Researcher: Which surface does this antibody Fv cover on its target, a CENP-V/GFA domain-containing protein?

The target sequence is: MAESIVVPDLWTGHCQCGDHAYEASGIPNDPHLCSCEHCTRLSGAPAMAWVGFHRDALKWTGPVGEPTYFSTWPTLHRGSCQRCRTQLTSVADGSDMIMVAIFSLSRSAELAPVGHSYREEAAPWMAITLAPDPQRRT

The starting Fv is: VH: EVQLVQSGAEVKKPGSSVKVSCKASGGSFSNSYISWVRQAPGQGLEWMGAINVMFDLTNYAQKFQGRVTITADESTSTAYMELSSLRSEDTAVYYCARLLRDGPPQPYWGQGTLVTVSS VL: NFMLTQPHSVSESPGKTVTISCTRSSGSISKFNVQWYQQRPGSAPTTVIYEDTKRPSGVPDRFSGSIDSSSNSASLTISGLKTEDEADYYCQSPGSGNFPMIFGGGTKLTVL

Computed backbone of the complex, before any changes:
């Protein structure tokens, strides 16, 4: 008799043109917004949305493989499609996690941010209100 | 059902150009990612470049950058590879390889086109 | 980008099993899909394995693919060898920088 075996969800994502596609297996970790100067300058938006997966859980499945990386800090690397410019990943040296841009995921609407990093640096002309955390309401 | 038919063999002089065609059938042509791969006599497979047909986006191997041009014509379901400034070292069989979005991500290969560059 | 290293040749008797290795020089092989191609003399390549382990329709189950993360390698295993399996075999994986097909150097399989 099989005990409560949880089959990890499969999450798929891709850049706008589809050259870079990925699959991430497992439970998405810590969906959040970030308004640090690197996120806002690189995206041109008042915040980026990120979620983490274990590095070993992410596989590049698209026709051209891994995206191109730019280092915003000597140890932090941002992956994007050099053709369509979609922001895809943020990878820190020594971390077991890889962060993916929530809106590169096909199931992005299922991942409500649970926090907002560098909120104090966000543009003062925009108020961002997070939806209540569904898990805390139960 | 998925088939790729390439143009016939060509004999070229050094310094000239060659344009090889690859006509695709089966599935939607616009959903294709088409690579060009060559094989010199007695040698292995070497990727030259590719086109994402839907977005008309091309990628070229650095070795061929500036000499290769890959295009696609959706009205005829045909991809093209043009290689310029030919040298004897470009003598090879040239293959197209197609990936479809609508099926297993296995490449389907054309029959190959022999290009001979002779002095 | 990286290199994929294969043995130049392998040989084995009909009915036996052969394994062809494909070792990646840098970066993790398990992070990308590996394909295997069979090329008989005078013919175009055909896909015998895609996505590391999957067989296209019509490819017999005696062809199998595997990944070994500890040696950073992929393997093609052909059991129950037949004389028609005599061919060149290439592994392939995508690389970084929009480079979809990095090929191994190829392995000539001789069935004695």

Modeller: It covers the target's loop from Thr61 to Glu66, the preceding strand, and neighbouring loops around Cys17 and Arg83. Every structure and outcome here is computed, with nothing measured experimentally. HC and LC mark the antibody's heavy and light chains, and unmarked residues are the target's. Numbering runs sequentially along each chain. Each variant is compared with the parent, the best design so far.

Researcher: What happens with arginine in place of HC Pro105 and isoleucine in place of LC Phe32?

Modeller: Predicted affinity increases greatly, and this becomes the parent. The proline has no steady contact, whereas the long arginine donates a hydrogen bond to the Thr61 backbone. The phenylalanine rests against Trp60, Gly65 and Glu66, while isoleucine only grazes Lys59, Trp60 and Gly65. The new bond may help, but neither substitution is tested alone.

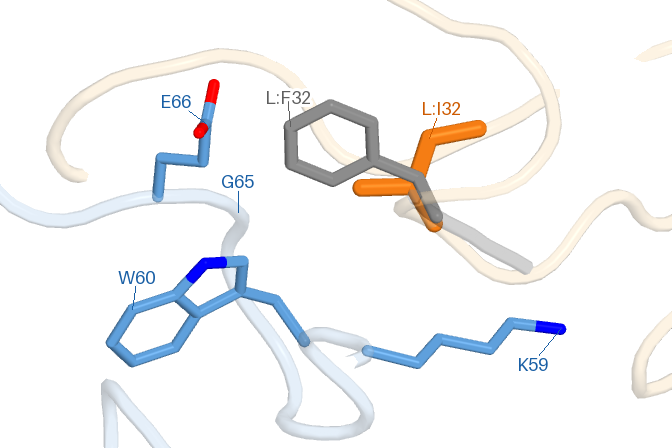
Isoleucine (orange) in place of LC Phe32 (gray), with target Lys59, Trp60, Gly65 and Glu66 (blue). Each close-up shows one of several predicted models, with close polar atoms joined by dashes; the discussion ignores those that don't recur across predictions.

Researcher: And phenylalanine in place of HC Arg101, with lysine in place of LC Asn98?

Modeller: The modelled interface deteriorates, so the parent stays. Phenylalanine covers Gly18 and Pro63, where arginine only brushes Gly18. Lysine, however, gives up asparagine's hydrogen bond to Asp19 and contact with Arg83, scarcely reaching Val64 and Gln82. That loss may outweigh the added packing.

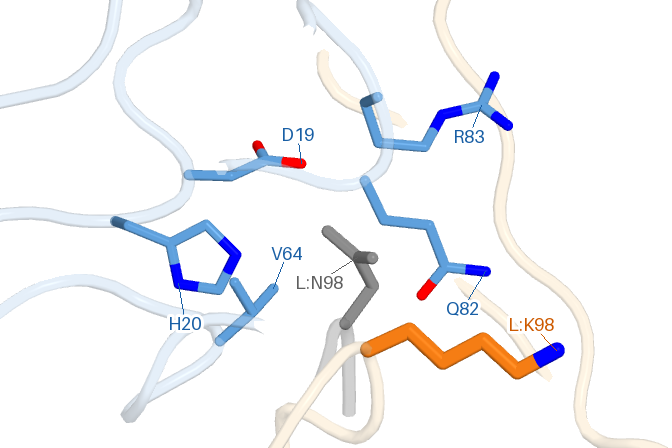
Lysine in place of LC Asn98, with target Asp19, Val64, Gln82 and Arg83.

Researcher: What about valine in place of LC Gly97 and methionine in place of LC Pro100?

Modeller: Predicted affinity decreases sharply, and both are dropped. In the parent, the glycine bonds backbone to backbone with Glu66, and the proline sits against Val64. The variant cannot be placed reliably, so crowding by the larger side chains is only a guess.

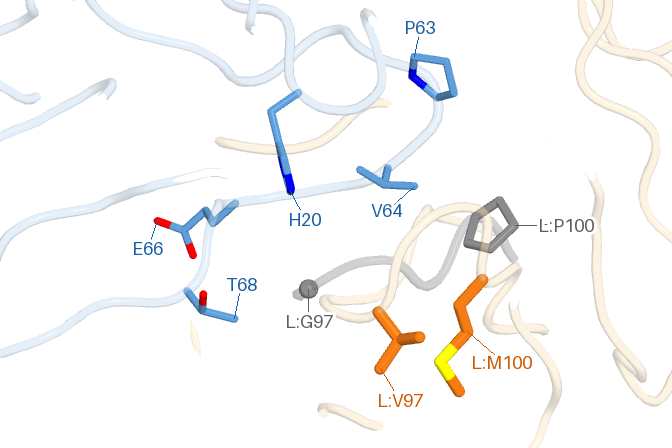
Valine in place of LC Gly97 and methionine in place of LC Pro100, overlaid on the parent's pose near target Val64 and Glu66.

Researcher: Asparagine in place of HC Tyr33, with lysine in place of LC Ser96?

Modeller: Predicted affinity decreases, leaving the parent unchanged. Tyrosine lies against Asp19 and Pro63; asparagine keeps the Pro63 contact and hydrogen-bonds to Asp19. Lysine loses serine's faint touch on Glu66. Perhaps a small amide cannot replace a broad ring, but the contacts give no clear explanation.

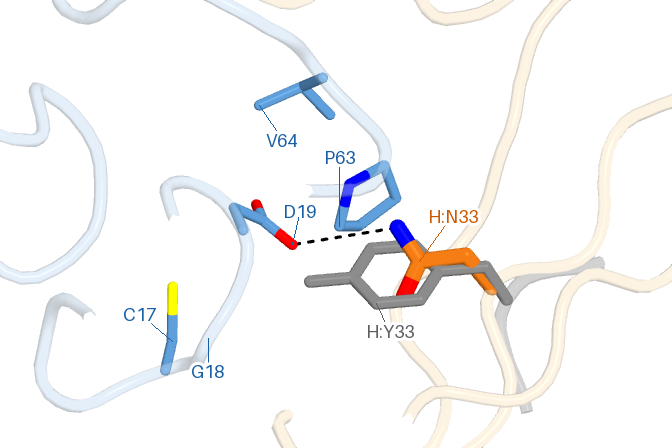
Asparagine in place of HC Tyr33, with target Asp19 and Pro63.

Researcher: How do tyrosine in place of HC Leu57 and valine in place of LC Lys31 fare?

Modeller: The modelled interface deteriorates, and neither is kept. Tyrosine still meets Arg83, but without leucine's backbone hydrogen bond. Valine keeps the backbone pairing with Trp60 and leans on it, yet cannot reproduce lysine's bonds to the Arg55 and Leu58 backbones. HC Asn52 also loses its Cys17 bond, so missing hydrogen bonds are a plausible cause.

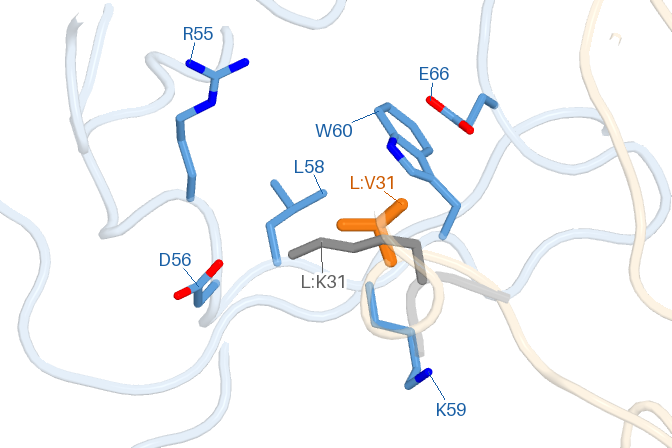
Valine in place of LC Lys31, with target Arg55, Leu58 and Trp60.

Researcher: Glutamate in place of HC Tyr33, and lysine in place of HC Arg101?

Modeller: There is a large decrease in predicted affinity, so the parent stands. No trustworthy pose emerges. Swapping the ring beside Asp19 for a carboxylate could cause repulsion, while the arginine has only a marginal Gly18 contact to lose.

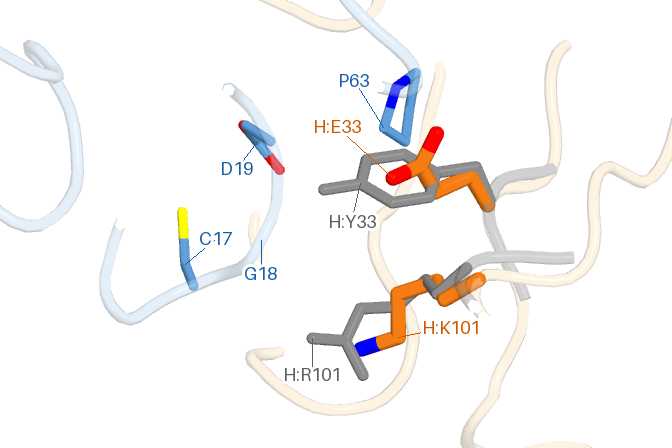
Glutamate in place of HC Tyr33 and lysine in place of HC Arg101, overlaid on the parent's pose near target Gly18 and Asp19.

Researcher: Suppose phenylalanine in place of HC Arg101 comes with lysine in place of LC Ser28?

Modeller: The modelled interface improves, making this the parent. The ring again covers Gly18 and Pro63, and lysine just reaches Asp56, where serine has no stable partner. This suggests that lysine in place of LC Asn98 is the liability in the earlier pairing, although the present gain could come from either substitution.

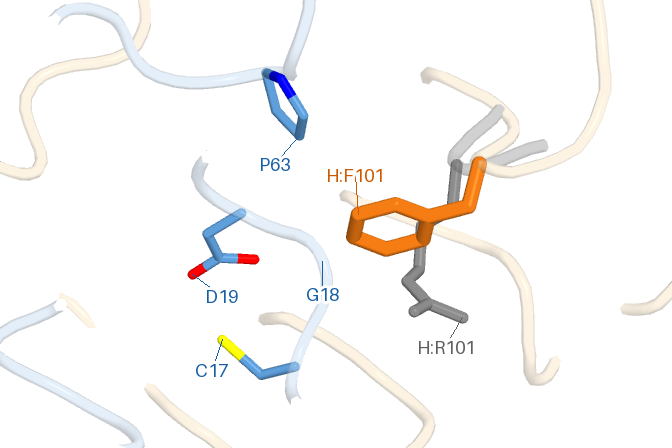
Phenylalanine in place of HC Arg101, with target Gly18 and Pro63.

Researcher: What of phenylalanine in place of HC Leu99 and tryptophan in place of HC Pro107?

Modeller: Predicted affinity increases, and both carry forward. Phenylalanine extends leucine's Pro63 contact to Gly62, and tryptophan reaches Pro63 from a previously unengaged position. Aromatic faces generally sit well against proline and exposed glycine backbone, which may explain the gain. HC Arg105 also trades its Thr61 hydrogen bond for packing there and a salt bridge with Glu23.

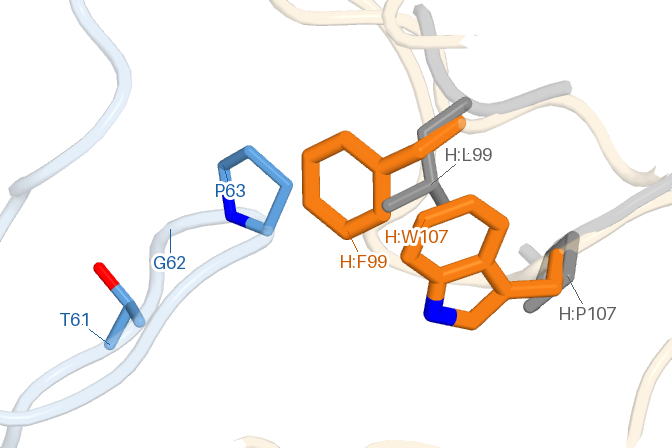
Phenylalanine in place of HC Leu99 and tryptophan in place of HC Pro107, with target Gly62 and Pro63.

Researcher: Serine in place of HC Asn52, with glutamate in place of HC Phe101?

Modeller: The modelled interface deteriorates badly, and the parent remains. The shorter serine loses asparagine's hydrogen bonds to Asp19 and the Cys17 backbone. Glutamate abandons Pro63 and hardly meets Gly18, and its charge may be unwelcome near Asp19.

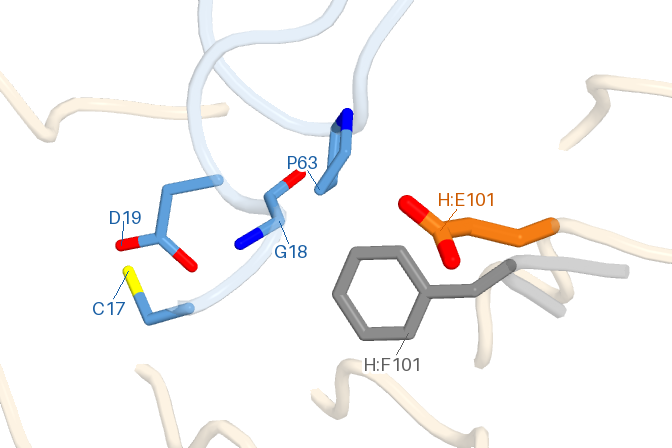
Glutamate in place of HC Phe101, with target Gly18, Asp19 and Pro63.

Researcher: And leucine in place of both HC Phe99 and HC Arg105?

Modeller: Predicted affinity decreases, so neither stays. The leucines merely skim Pro63 and Thr61, the Glu23 salt bridge disappears, and HC Trp107 leaves Pro63. These loop residues seem to support one another.

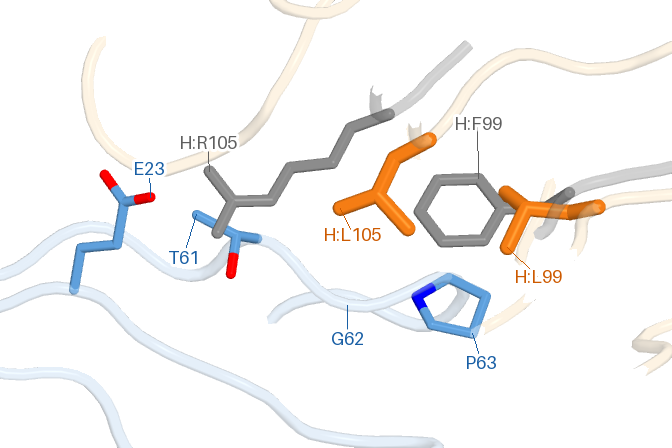
Leucine in place of HC Phe99 and HC Arg105, with target Glu23, Thr61 and Pro63.

Researcher: Tyrosine in place of LC Asn33, with proline in place of LC Gly97?

Modeller: The modelled interface deteriorates, and the variant is set aside. Tyrosine exchanges asparagine's Lys59 hydrogen bond for one to Glu23, lying along Lys59 and Thr61. Proline meets His20 and Gln82 but loses glycine's backbone bond to Glu66, and LC Lys31 releases Leu58. The new contacts apparently fail to compensate.

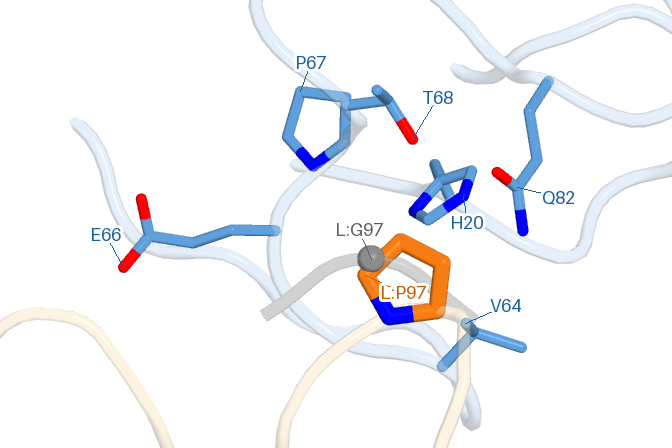
Proline in place of LC Gly97, with target His20, Glu66 and Gln82.

Researcher: What about leucine in place of HC Phe99 alongside serine in place of LC Pro94?

Modeller: Predicted affinity decreases steeply; the parent holds. Leucine again makes scant contact with Pro63, serine keeps proline's Val64 contact but loses Gly65, and HC Arg105 leaves Glu23 and Thr61. The fall exceeds that of the other variant restoring this leucine, hinting that the rigid proline matters.

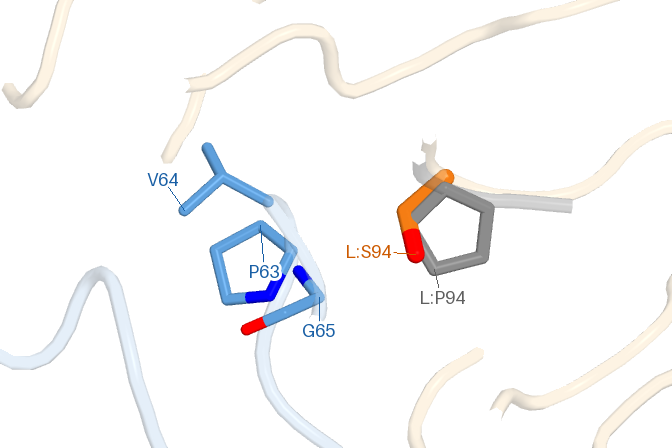
Serine in place of LC Pro94, with target Val64 and Gly65.

Researcher: Valine in place of HC Leu57, and glutamate in place of LC Asp52?

Modeller: With these the modelled interface deteriorates, and both are discarded. Valine retains Arg83 but falls short of Cys17, which leucine reaches. Glutamate preserves aspartate's salt bridge with Lys59, so the lost packing is the more visible explanation.

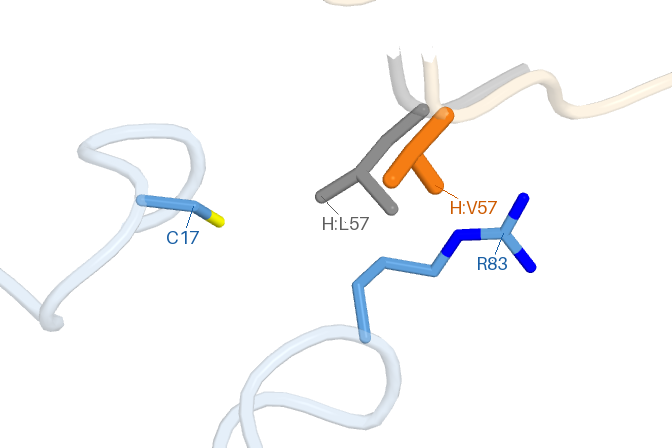
Valine in place of HC Leu57, with target Cys17 and Arg83.

Researcher: How about leucine in place of HC Phe55 and asparagine in place of LC Pro100?

Modeller: Predicted affinity decreases greatly, and the parent is retained. The positions still contact Cys17 and Val64 respectively, though HC Leu57 slips off Cys17. The contacts do not explain so large a loss.

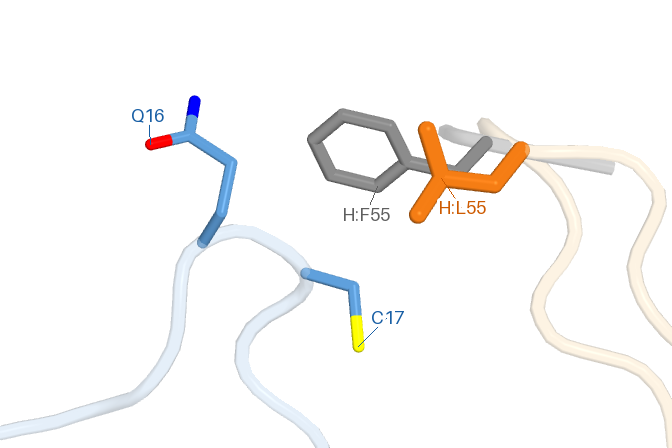
Leucine in place of HC Phe55, with target Gln16 and Cys17.

Researcher: Tyrosine in place of HC Phe99, with alanine in place of LC Gly95?

Modeller: The modelled interface deteriorates severely, so neither is adopted. The parent's phenylalanine covers Gly62 and Pro63, and its glycine pairs backbones with Gly65. There may be no room for an added hydroxyl or methyl, but the variant's pose is too uncertain to tell.

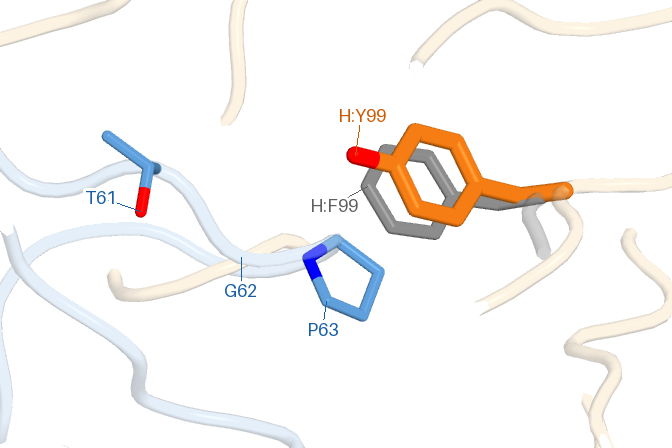
Tyrosine in place of HC Phe99, overlaid on the parent's pose near target Gly62 and Pro63.

Researcher: And proline in place of HC Asn52, with aspartate in place of LC Gly97?

Modeller: Predicted affinity decreases markedly, and the parent stays. Proline touches Arg83 but cannot supply asparagine's hydrogen bonds to Cys17 and Asp19. Aspartate loses the Glu66 backbone bond and only brushes Thr68, while HC Leu57 leaves Cys17. Both chains appear to lose an anchor.

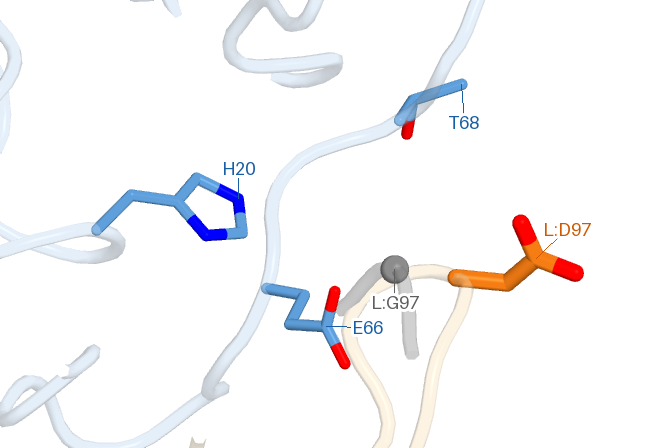
Aspartate in place of LC Gly97, with target Glu66 and Thr68.

Researcher: Which design is best overall?

Modeller: It carries HC Phe99, HC Phe101, HC Arg105, HC Trp107, LC Lys28 and LC Ile32, with a confidently modelled interface and predicted affinity far above the start.

Its sequence is: VH: EVQLVQSGAEVKKPGSSVKVSCKASGGSFSNSYISWVRQAPGQGLEWMGAINVMFDLTNYAQKFQGRVTITADESTSTAYMELSSLRSEDTAVYYCARFLFDGPRQWYWGQGTLVTVSS VL: NFMLTQPHSVSESPGKTVTISCTRSSGKISKINVQWYQQRPGSAPTTVIYEDTKRPSGVPDRFSGSIDSSSNSASLTISGLKTEDEADYYCQSPGSGNFPMIFGGGTKLTVL

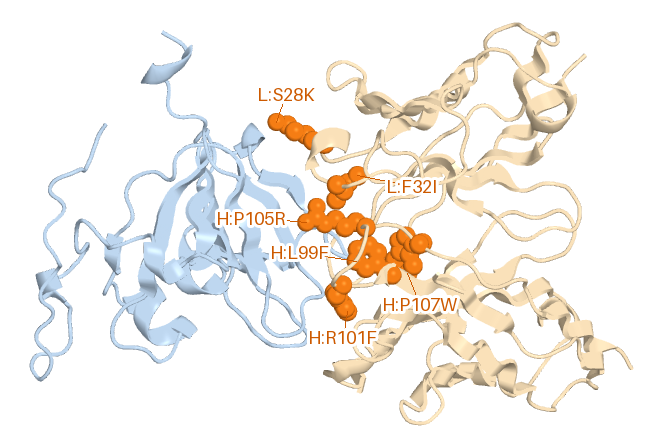
The final complex, target pale blue and binder pale orange, with substituted side chains as orange spheres.

Researcher: What does this target want from a binder?

Modeller: The predictions favor aromatic rings around Pro63, from HC Tyr33, HC Phe99, HC Phe101 and HC Trp107, with positively charged HC Arg105 reaching Glu23. Near Cys17 they favor the hydrogen-bonding amide of HC Asn52 and the nonpolar bulk of HC Phe55 and HC Leu57. LC Lys31 bonds to the target's backbone, while polar LC Asn33 and acidic LC Asp52 hold Lys59. Along Val64 to Glu66, they favor LC Pro94 and LC Pro100 for packing, and LC Gly95 and LC Gly97 for backbone pairing.

Because substitutions come in pairs, individual roles remain inferences. Still, the predictions argue against giving those glycines side chains, shrinking the aromatic cluster, putting acids near Asp19, or trading the light chain's backbone-directed hydrogen bonds for extra bulk.